# Side-chain replacements in a nanobody against an Hpt domain

The target is an Hpt domain-containing protein from Nitratireductor.

Target sequence: MSETIERRLFDLIQLERQTLGDKMLEREVLQLFLQQISDIQTGIAAADDRVRREMAHALAGSARALGAHALADAAARIETGRQEAADLEALIEAARQTRHLVEMRAASS

Starting nanobody, numbered sequentially like the target: QVQLQESGGGLVQAGGSLRLSCAVSGITVSIYAMYWYRQAPGKQRELVAIIQRNGNTEYADSAKGRFTISRDNTKNTVYLQMDNLKPEDTAVYYCNAGRGAKEYWGQGTQVTVSS

In silico complex, binder last:
């Protein structure tokens, strides 16, 4: 059964809960999240195993907190798994999907 | 090289239907996630529908129940069937292909829904 894009990729209800409806706080946390997503997109393929796990750990925590569950799940697989090429590709793909939604929300403030 | 060519847009009355096509060359759609986005005048672009490599589909809240994304691997083409169209569906619709870091965009096709 398919979920909606919002529920899987970027749950705005959870975001609003985490930011207490504070528009300024939301903008600040989304900008930091976009930087983390960018760092993954540009750097994770070149990083060694230890650095990949550290990057994935940080991203997974932020993504889970902000309602980006697909990205959090993909990052968790890198953090705890064997870091196969398919897992890295899936993480980068989830980052790209999620970035589009995060940018859209950040621009609407 | 890689080209995504949308077609099928046009003017339609509210309640009507349109079927958008995205004809793809230079890559094989079956190994990419395929997306439809739309952008209304003065608004940010929004993601409308996804068809994953494994065939799973997902929709934005605004589209679920009215829009259907599908893929014909033989024709290397992705479709967006849009039913029960509303004036708020008026936008330029873009096809997008993604796999890992690779991403390609079409030029878009205009959909205009009159009341």
């Amino acid at each position: 059964m398919s979920e909606t894009i919002e529920r899987r990729l970027f749950d705005l209800i959870q975001l609003e809960r985490q930011t207490l409806g504070d528009k300024m706080l939301e903008r600040e946390v989304l900008q930091l999240f976009l930087q983390q997503i960018s760092d993954i997109q540009t750097g994770i393929a070149a990083a060694d195993d230890r650095v990949r796990r550290e990057m994935a750990h940080a991203l997974a925590g932020s993504a889970r907190a902000l309602g980006a569950h697909a990205l959090a799940d993909a990052a968790a697989r890198i953090e705890t798994g064997r870091q196969e090429a398919a897992d890295l590709e899936a993480l980068i793909e989830a980052a790209r999907q999620t970035r589009h939604l995060v940018e859209m929300r950040a621009a609407s403030s | 090289q890689v080209q995504l060519q949308e077609s099928g847009g046009g003017l339609v009355q509210a309640g009507g239907s349109l079927r958008l096509s995205c004809a793809v060359s230079g890559i094989t759609v079956s190994i990419y996630a395929m997306y439809w986005y739309r952008q209304a005048p003065g608004k940010q672009r929004e993601l409308v529908a996804i068809i994953q490599r494994n065939g799973n589909t997902e929709y934005a809240d605004s589209a679920k129940g009215r829009f259907t994304i599908s893929r014909d691997n033989t024709k290397n083409t992705v479709y967006l069937q849009m039913d029960n169209l509303k004036p708020e569906d008026t936008a330029v619709y873009y096809c997008n292909a993604g796999r890992g870091a690779k991403e390609y965009w079409g030029q878009g096709t205009q959909v205009t829904v009159s009341s």

All structures and binding effects described here come from computation rather than measurement.

## Charged and polar contacts of the CDRs

Once Glu58Ser/Glu103Arg is in the sequence, predicted affinity is far lower than for the starting design, which serves as the first template. In that template, Glu58 in CDR2 forms a salt bridge with target Arg8, while Glu103 in CDR3 pairs with target Arg96 and hydrogen-bonds to target His100. The variant has no reliable binding pose. Placing arginine beside arginine plausibly causes repulsion, although the two replacements cannot be separated.

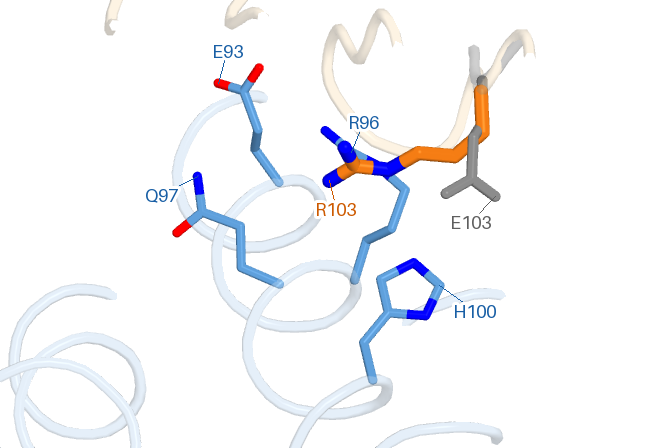
Glu103Arg is overlaid on the template's pose near target Arg96 and His100, with the old side chain gray, the new one orange and target residues blue. The close-ups each come from a single predicted structure, whose polar contacts are dashed; the text counts only contacts that most of the models share.

Where Tyr35Phe/Arg99Ser is made, the binder's computed affinity falls steeply. Tyr35 in CDR1 packs against target Gln97 and hydrogen-bonds to it and to target Arg96, and Arg99 in CDR3 forms a salt bridge with target Glu89. Phenylalanine lacks the hydroxyl and serine the charge, so either loss could explain why the complex becomes uncertain.

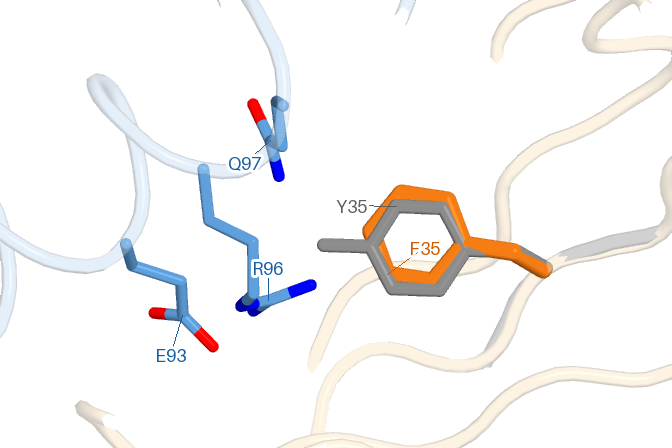
Tyr35Phe is laid onto the template's pose beside target Glu93, Arg96 and Gln97.

According to the prediction, the Gly100Ile variant binds much worse than the template. Gly100 in CDR3 makes a backbone hydrogen bond to target Arg96, and with isoleucine there the binder finds no well-defined placement. Because this replacement stands alone, it suggests that the loop needs glycine's small size or backbone freedom.

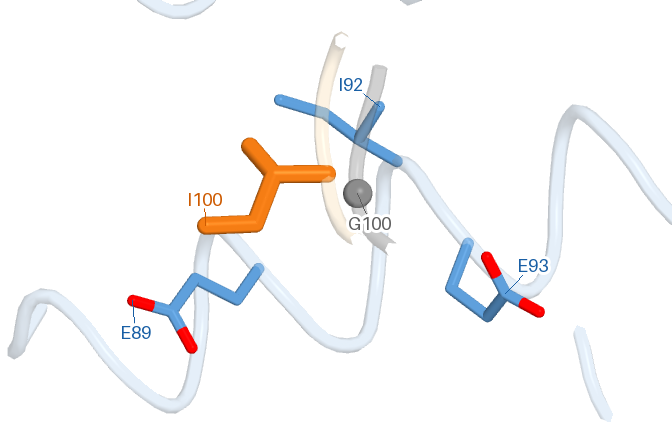
Gly100Ile is shown with target Glu89, Ile92 and Glu93.

Binding is evaluated for Ile50Met/Glu103His, which hurts the modelled interaction severely. Ile50 in CDR2 rests against target Ile5, a hydrophobic contact that a more flexible methionine may fit less well. Histidine at binder position 103 removes the negative charge facing target Arg96. No dependable pose emerges, and neither replacement can be singled out.

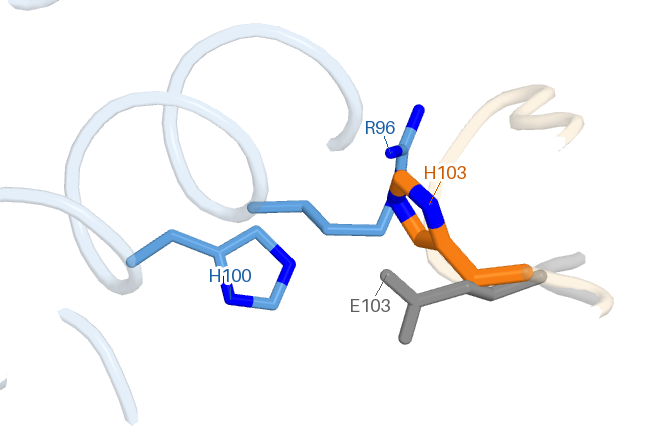
Glu103His is superimposed on the template's pose next to target Arg96 and His100.

## CDR3 and Tyr35 at the target's C-terminal helix

The Arg99Pro form of the binder is predicted to grip the target less tightly, and its position on the target is unresolved. Proline cannot reproduce the salt bridge to target Glu89, and it also restricts the CDR3 backbone. Either effect could account for the decline.

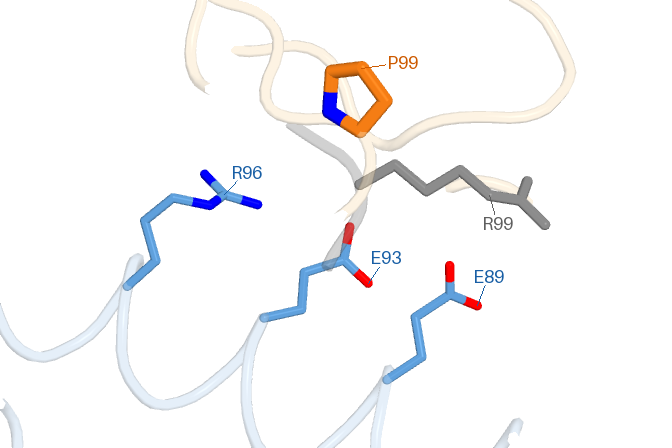
Arg99Pro is placed on the template's pose near target Glu89, Glu93 and Arg96.

With Tyr35Asp/Gly100Asn in the sequence, expected affinity is much lower. Aspartate lacks the reach and ring that let Tyr35 lie against target Gln97, and it may bring negative charge close to target Glu93. Asparagine adds a side chain where Gly100 bonds to target Arg96 through its backbone. The resulting complex is too uncertain to show which change matters more.

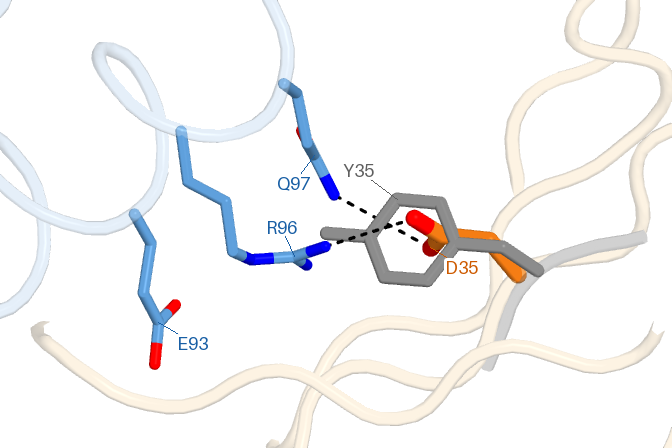
Tyr35Asp appears with target Glu93, Arg96 and Gln97.

Where Tyr35Phe/Gly98His is made, predicted affinity drops sharply. Gly98 in CDR3 only grazes target Glu93 and Arg96, and there may be little room for a histidine ring. Phenylalanine again removes the hydroxyl of Tyr35. Both variants containing it lack a credible pose, which is consistent with a role for that hydroxyl but does not isolate one.

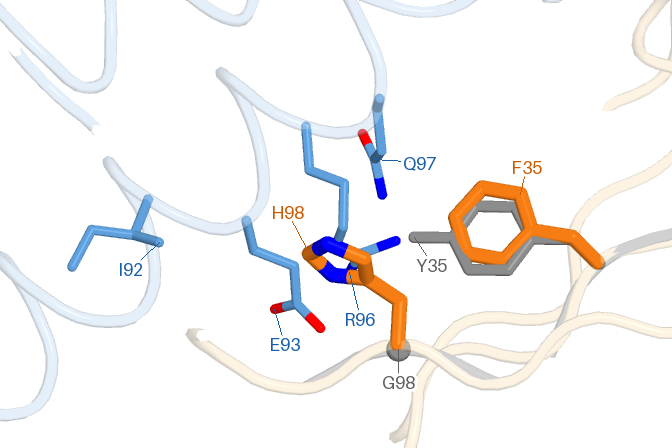
Gly98His and Tyr35Phe are overlaid on the template's pose among target Ile92, Glu93, Arg96 and Gln97.

The prediction has the Ala101Met/Glu103Gln variant binding far worse than the template. Ala101 in CDR3 makes only light contact with target Ile92, and methionine adds bulk there. Glutamine keeps the shape of Glu103 but not its charge. The binder has no settled orientation, as in the other variants that give up this salt bridge to target Arg96, though each carries a second replacement.

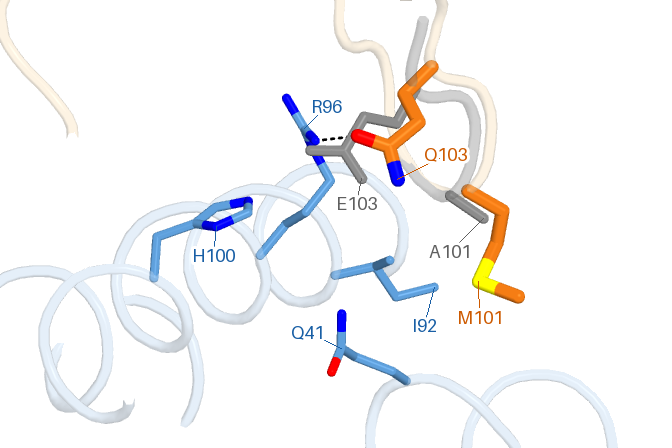
Glu103Gln and Ala101Met are drawn with target Gln41, Ile92, Arg96 and His100.

## CDR2 and the margins of CDR3

Evaluation of Glu58Pro/Tyr59Phe shows a large loss of computed binding, with no trustworthy pose. In the template, Glu58 pairs with target Arg8, and Tyr59 in CDR2 forms a backbone-to-backbone hydrogen bond with target Ile5. Phenylalanine could in principle keep that bond, but an adjacent proline may distort the strand that presents it.

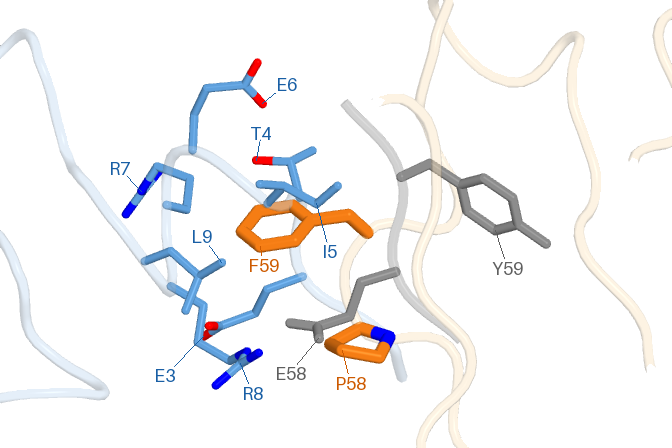
Glu58Pro and Tyr59Phe are laid onto the template's pose alongside target residues Glu3 to Leu9.

The Arg53Leu/Ala101Trp form is expected to grip the target about as tightly as the template. Arg53 in CDR2 forms salt bridges with target Glu89 and Glu93, whereas leucine makes no lasting contact. Trp101 extends well beyond the original alanine, packing against target Ala45 and Ile92 and hydrogen-bonding to the backbone of target Gln41. The gain may offset the loss, or both may matter little. The template is unchanged.

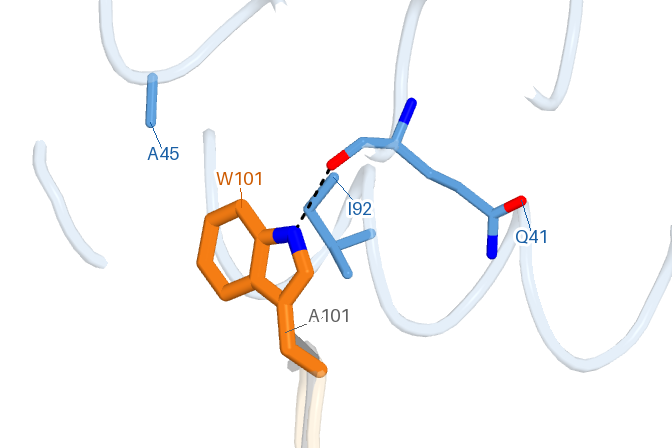
Ala101Trp is shown with target Gln41, Ala45 and Ile92.

Once Asn96Gln/Lys102Arg is in the sequence, predicted affinity is higher, and this variant becomes the template. Both CDR3 positions only brush target Arg96, before and after the change, and the binder's new Gln96 also lightly reaches target His100. These contacts do not explain the improvement, which cannot be assigned to either replacement.

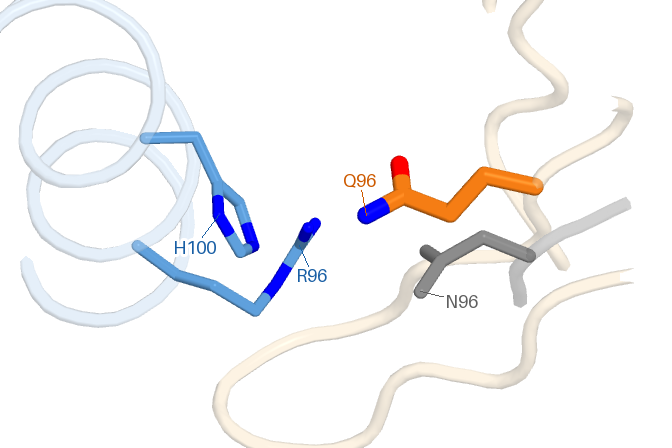
The binder's Asn96Gln is shown near target Arg96 and His100.

## The CDR3 tip and neighbouring CDR positions

Where Tyr35Ser/Gly100Leu is made, modelled affinity falls far below that of the new template. Ser35 keeps no stable contact in place of tyrosine's bonds to target Arg96 and Gln97. Leu100 packs against target Glu89 and Ile92, and its backbone hydrogen bond goes to target Glu93 instead of Arg96. Binder Gln52 gains a hydrogen bond to target Gln97, while binder Arg53 loses its salt bridge to target Glu89. The new contacts apparently do not compensate for those given up.

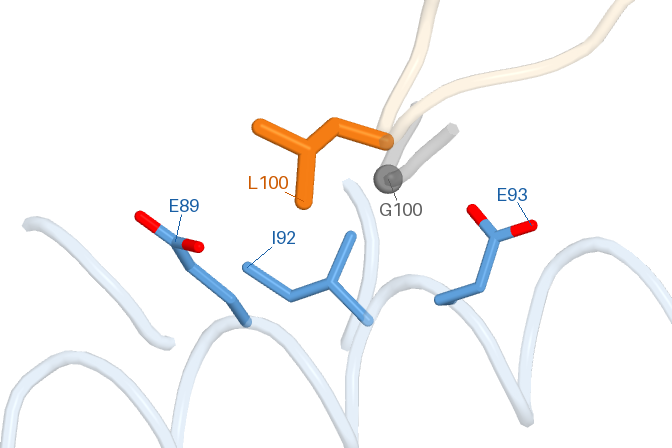
Gly100Leu appears beside target Glu89, Ile92 and Glu93.

According to the prediction, the Ala101Val variant binds worse than the template. Like alanine, valine sits at the fringe of target Ile92 and Arg96, and it also skims target Gln41. Binder Gly100 gains a backbone hydrogen bond to target Glu93. The contacts offer no clear cause. Since the variant with tryptophan here holds level, branching near the backbone is a likelier problem than size alone.

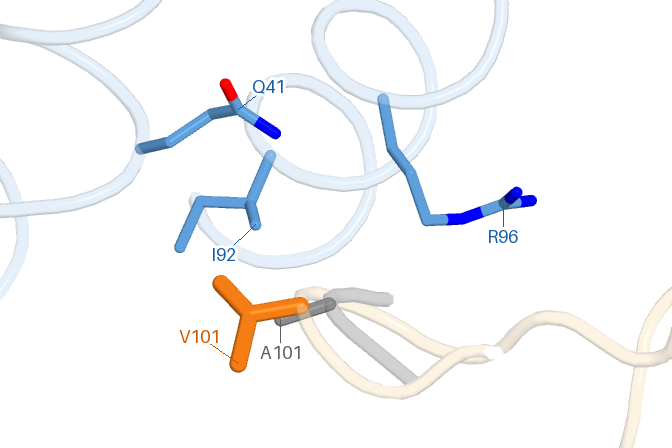
Ala101Val is drawn with target Gln41, Ile92 and Arg96.

Binding is evaluated for Tyr59His/Arg99Tyr, which greatly weakens the predicted interaction. His59 retains the backbone bond to target Ile5. Tyr99 packs against target Glu89 and hydrogen-bonds to it, but cannot form a salt bridge, and binder Arg53 loses its own bridge to that residue.

Elsewhere, binder Tyr35 exchanges its hydrogen bond to target Arg96 for one to target Glu93. Binder Tyr37 and Glu46 gain packing against target His100 and Met104, respectively, while binder Leu47 leaves target Leu101. Losing both positive partners of target Glu89 may contribute, although the replacements are not tested apart.

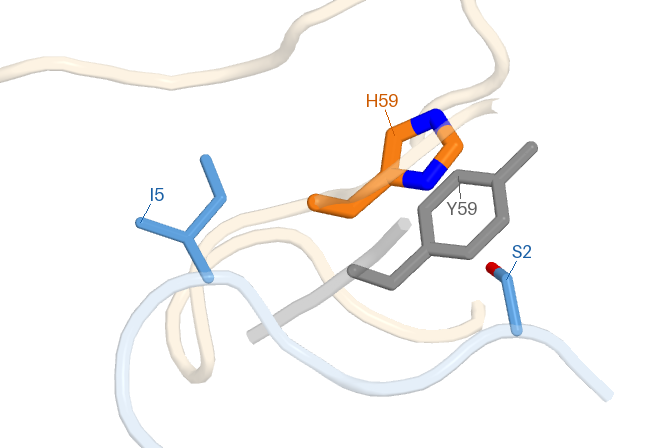
Tyr59His is shown with target Ser2 and Ile5.

The Arg99Lys form of the binder is computed to grip the target more tightly, and it becomes the template. Lysine preserves the salt bridge to target Glu89, which serine, proline and tyrosine cannot make. Binder Tyr35 loses its hydrogen bond to target Arg96, and binder Arg53 no longer pairs with target Glu89, so those contacts appear dispensable. The series suggests a preference for positive charge at position 99, but the contacts do not reveal why lysine surpasses arginine.

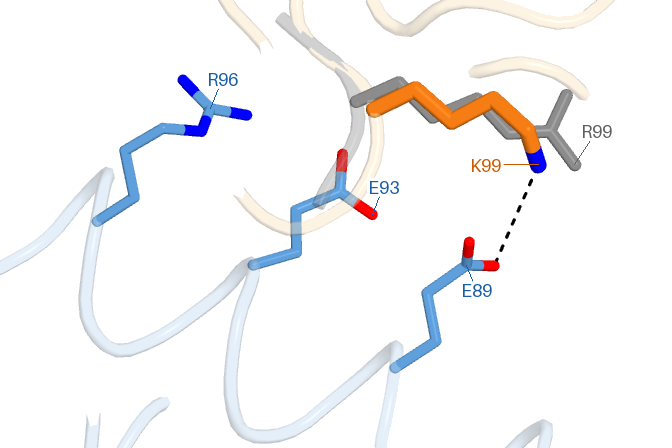
Arg99Lys is shown near target Glu89, Glu93 and Arg96.

With Arg53His/Glu58Leu in the sequence, predicted affinity is higher, and both replacements are carried forward. His53 gives up the remaining salt bridge to target Glu93 and makes no persistent contact. Leu58 loses the salt bridge to target Arg8 but still packs against that residue, and now against target Glu3 and Leu9 as well. Binder Lys99 also gains packing against target Glu89. Broader nonpolar contact, which serine and proline are less able to supply at position 58, is a plausible explanation, though leucine is not tested alone.

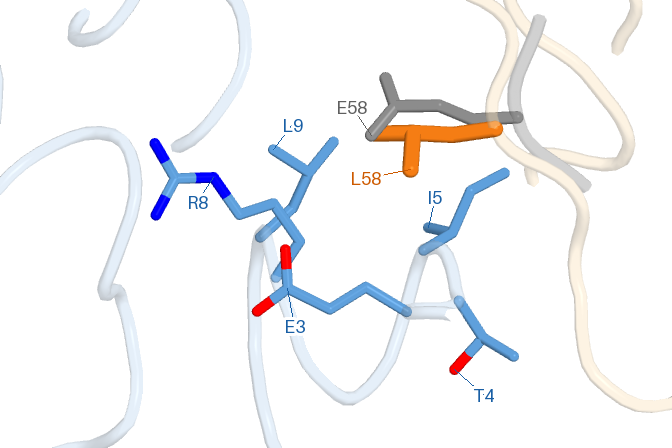
Glu58Leu is drawn with target Glu3, Thr4, Ile5, Arg8 and Leu9.

## The assembled interface

The best design carries Arg53His/Glu58Leu/Asn96Gln/Arg99Lys/Lys102Arg. It is predicted to bind far better than the starting nanobody, and its interface is modelled with confidence.

Final sequence: QVQLQESGGGLVQAGGSLRLSCAVSGITVSIYAMYWYRQAPGKQRELVAIIQHNGNTLYADSAKGRFTISRDNTKNTVYLQMDNLKPEDTAVYYCQAGKGAREYWGQGTQVTVSS

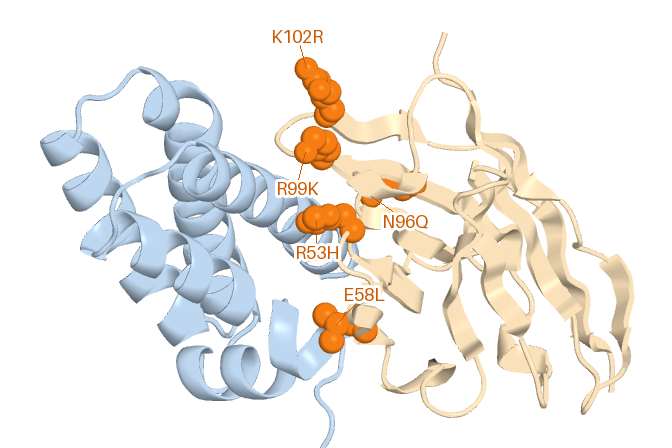
The final complex is shown with the target in pale blue, the binder in pale orange and the side chains that differ from the start as orange spheres.

Along the target's C-terminal helix, the predictions favor a positive side chain, preferably lysine, at binder position 99 opposite target Glu89, and glutamate at 103 opposite target Arg96 and His100. They also favor glycine at binder position 100, whose backbone bonds to target Arg96, and tyrosine at 35 against target Gln97. The evidence for Tyr35 and Glu103 comes only from paired replacements.

At the target's N-terminus, the predictions favor nonpolar packing, with binder Leu47 and Ile50 against target Ile5, and binder Leu58 against target Glu3, Arg8 and Leu9. An intact backbone hydrogen bond from binder position 59 to target Ile5 accompanies this packing. Binder Tyr37, Gln44 and Arg45 extend the interface over target Met104, Ala107 and Ser108, but remain untested. The salt bridges from binder positions 53 and 58 can be given up.

The predictions disfavor proline at binder position 99, isoleucine at 100 and valine at 101. With less certainty, they also argue against other side chains at 100, a bulky residue at 98, proline at 58, and removal of either the Tyr35 hydroxyl or the Glu103 charge.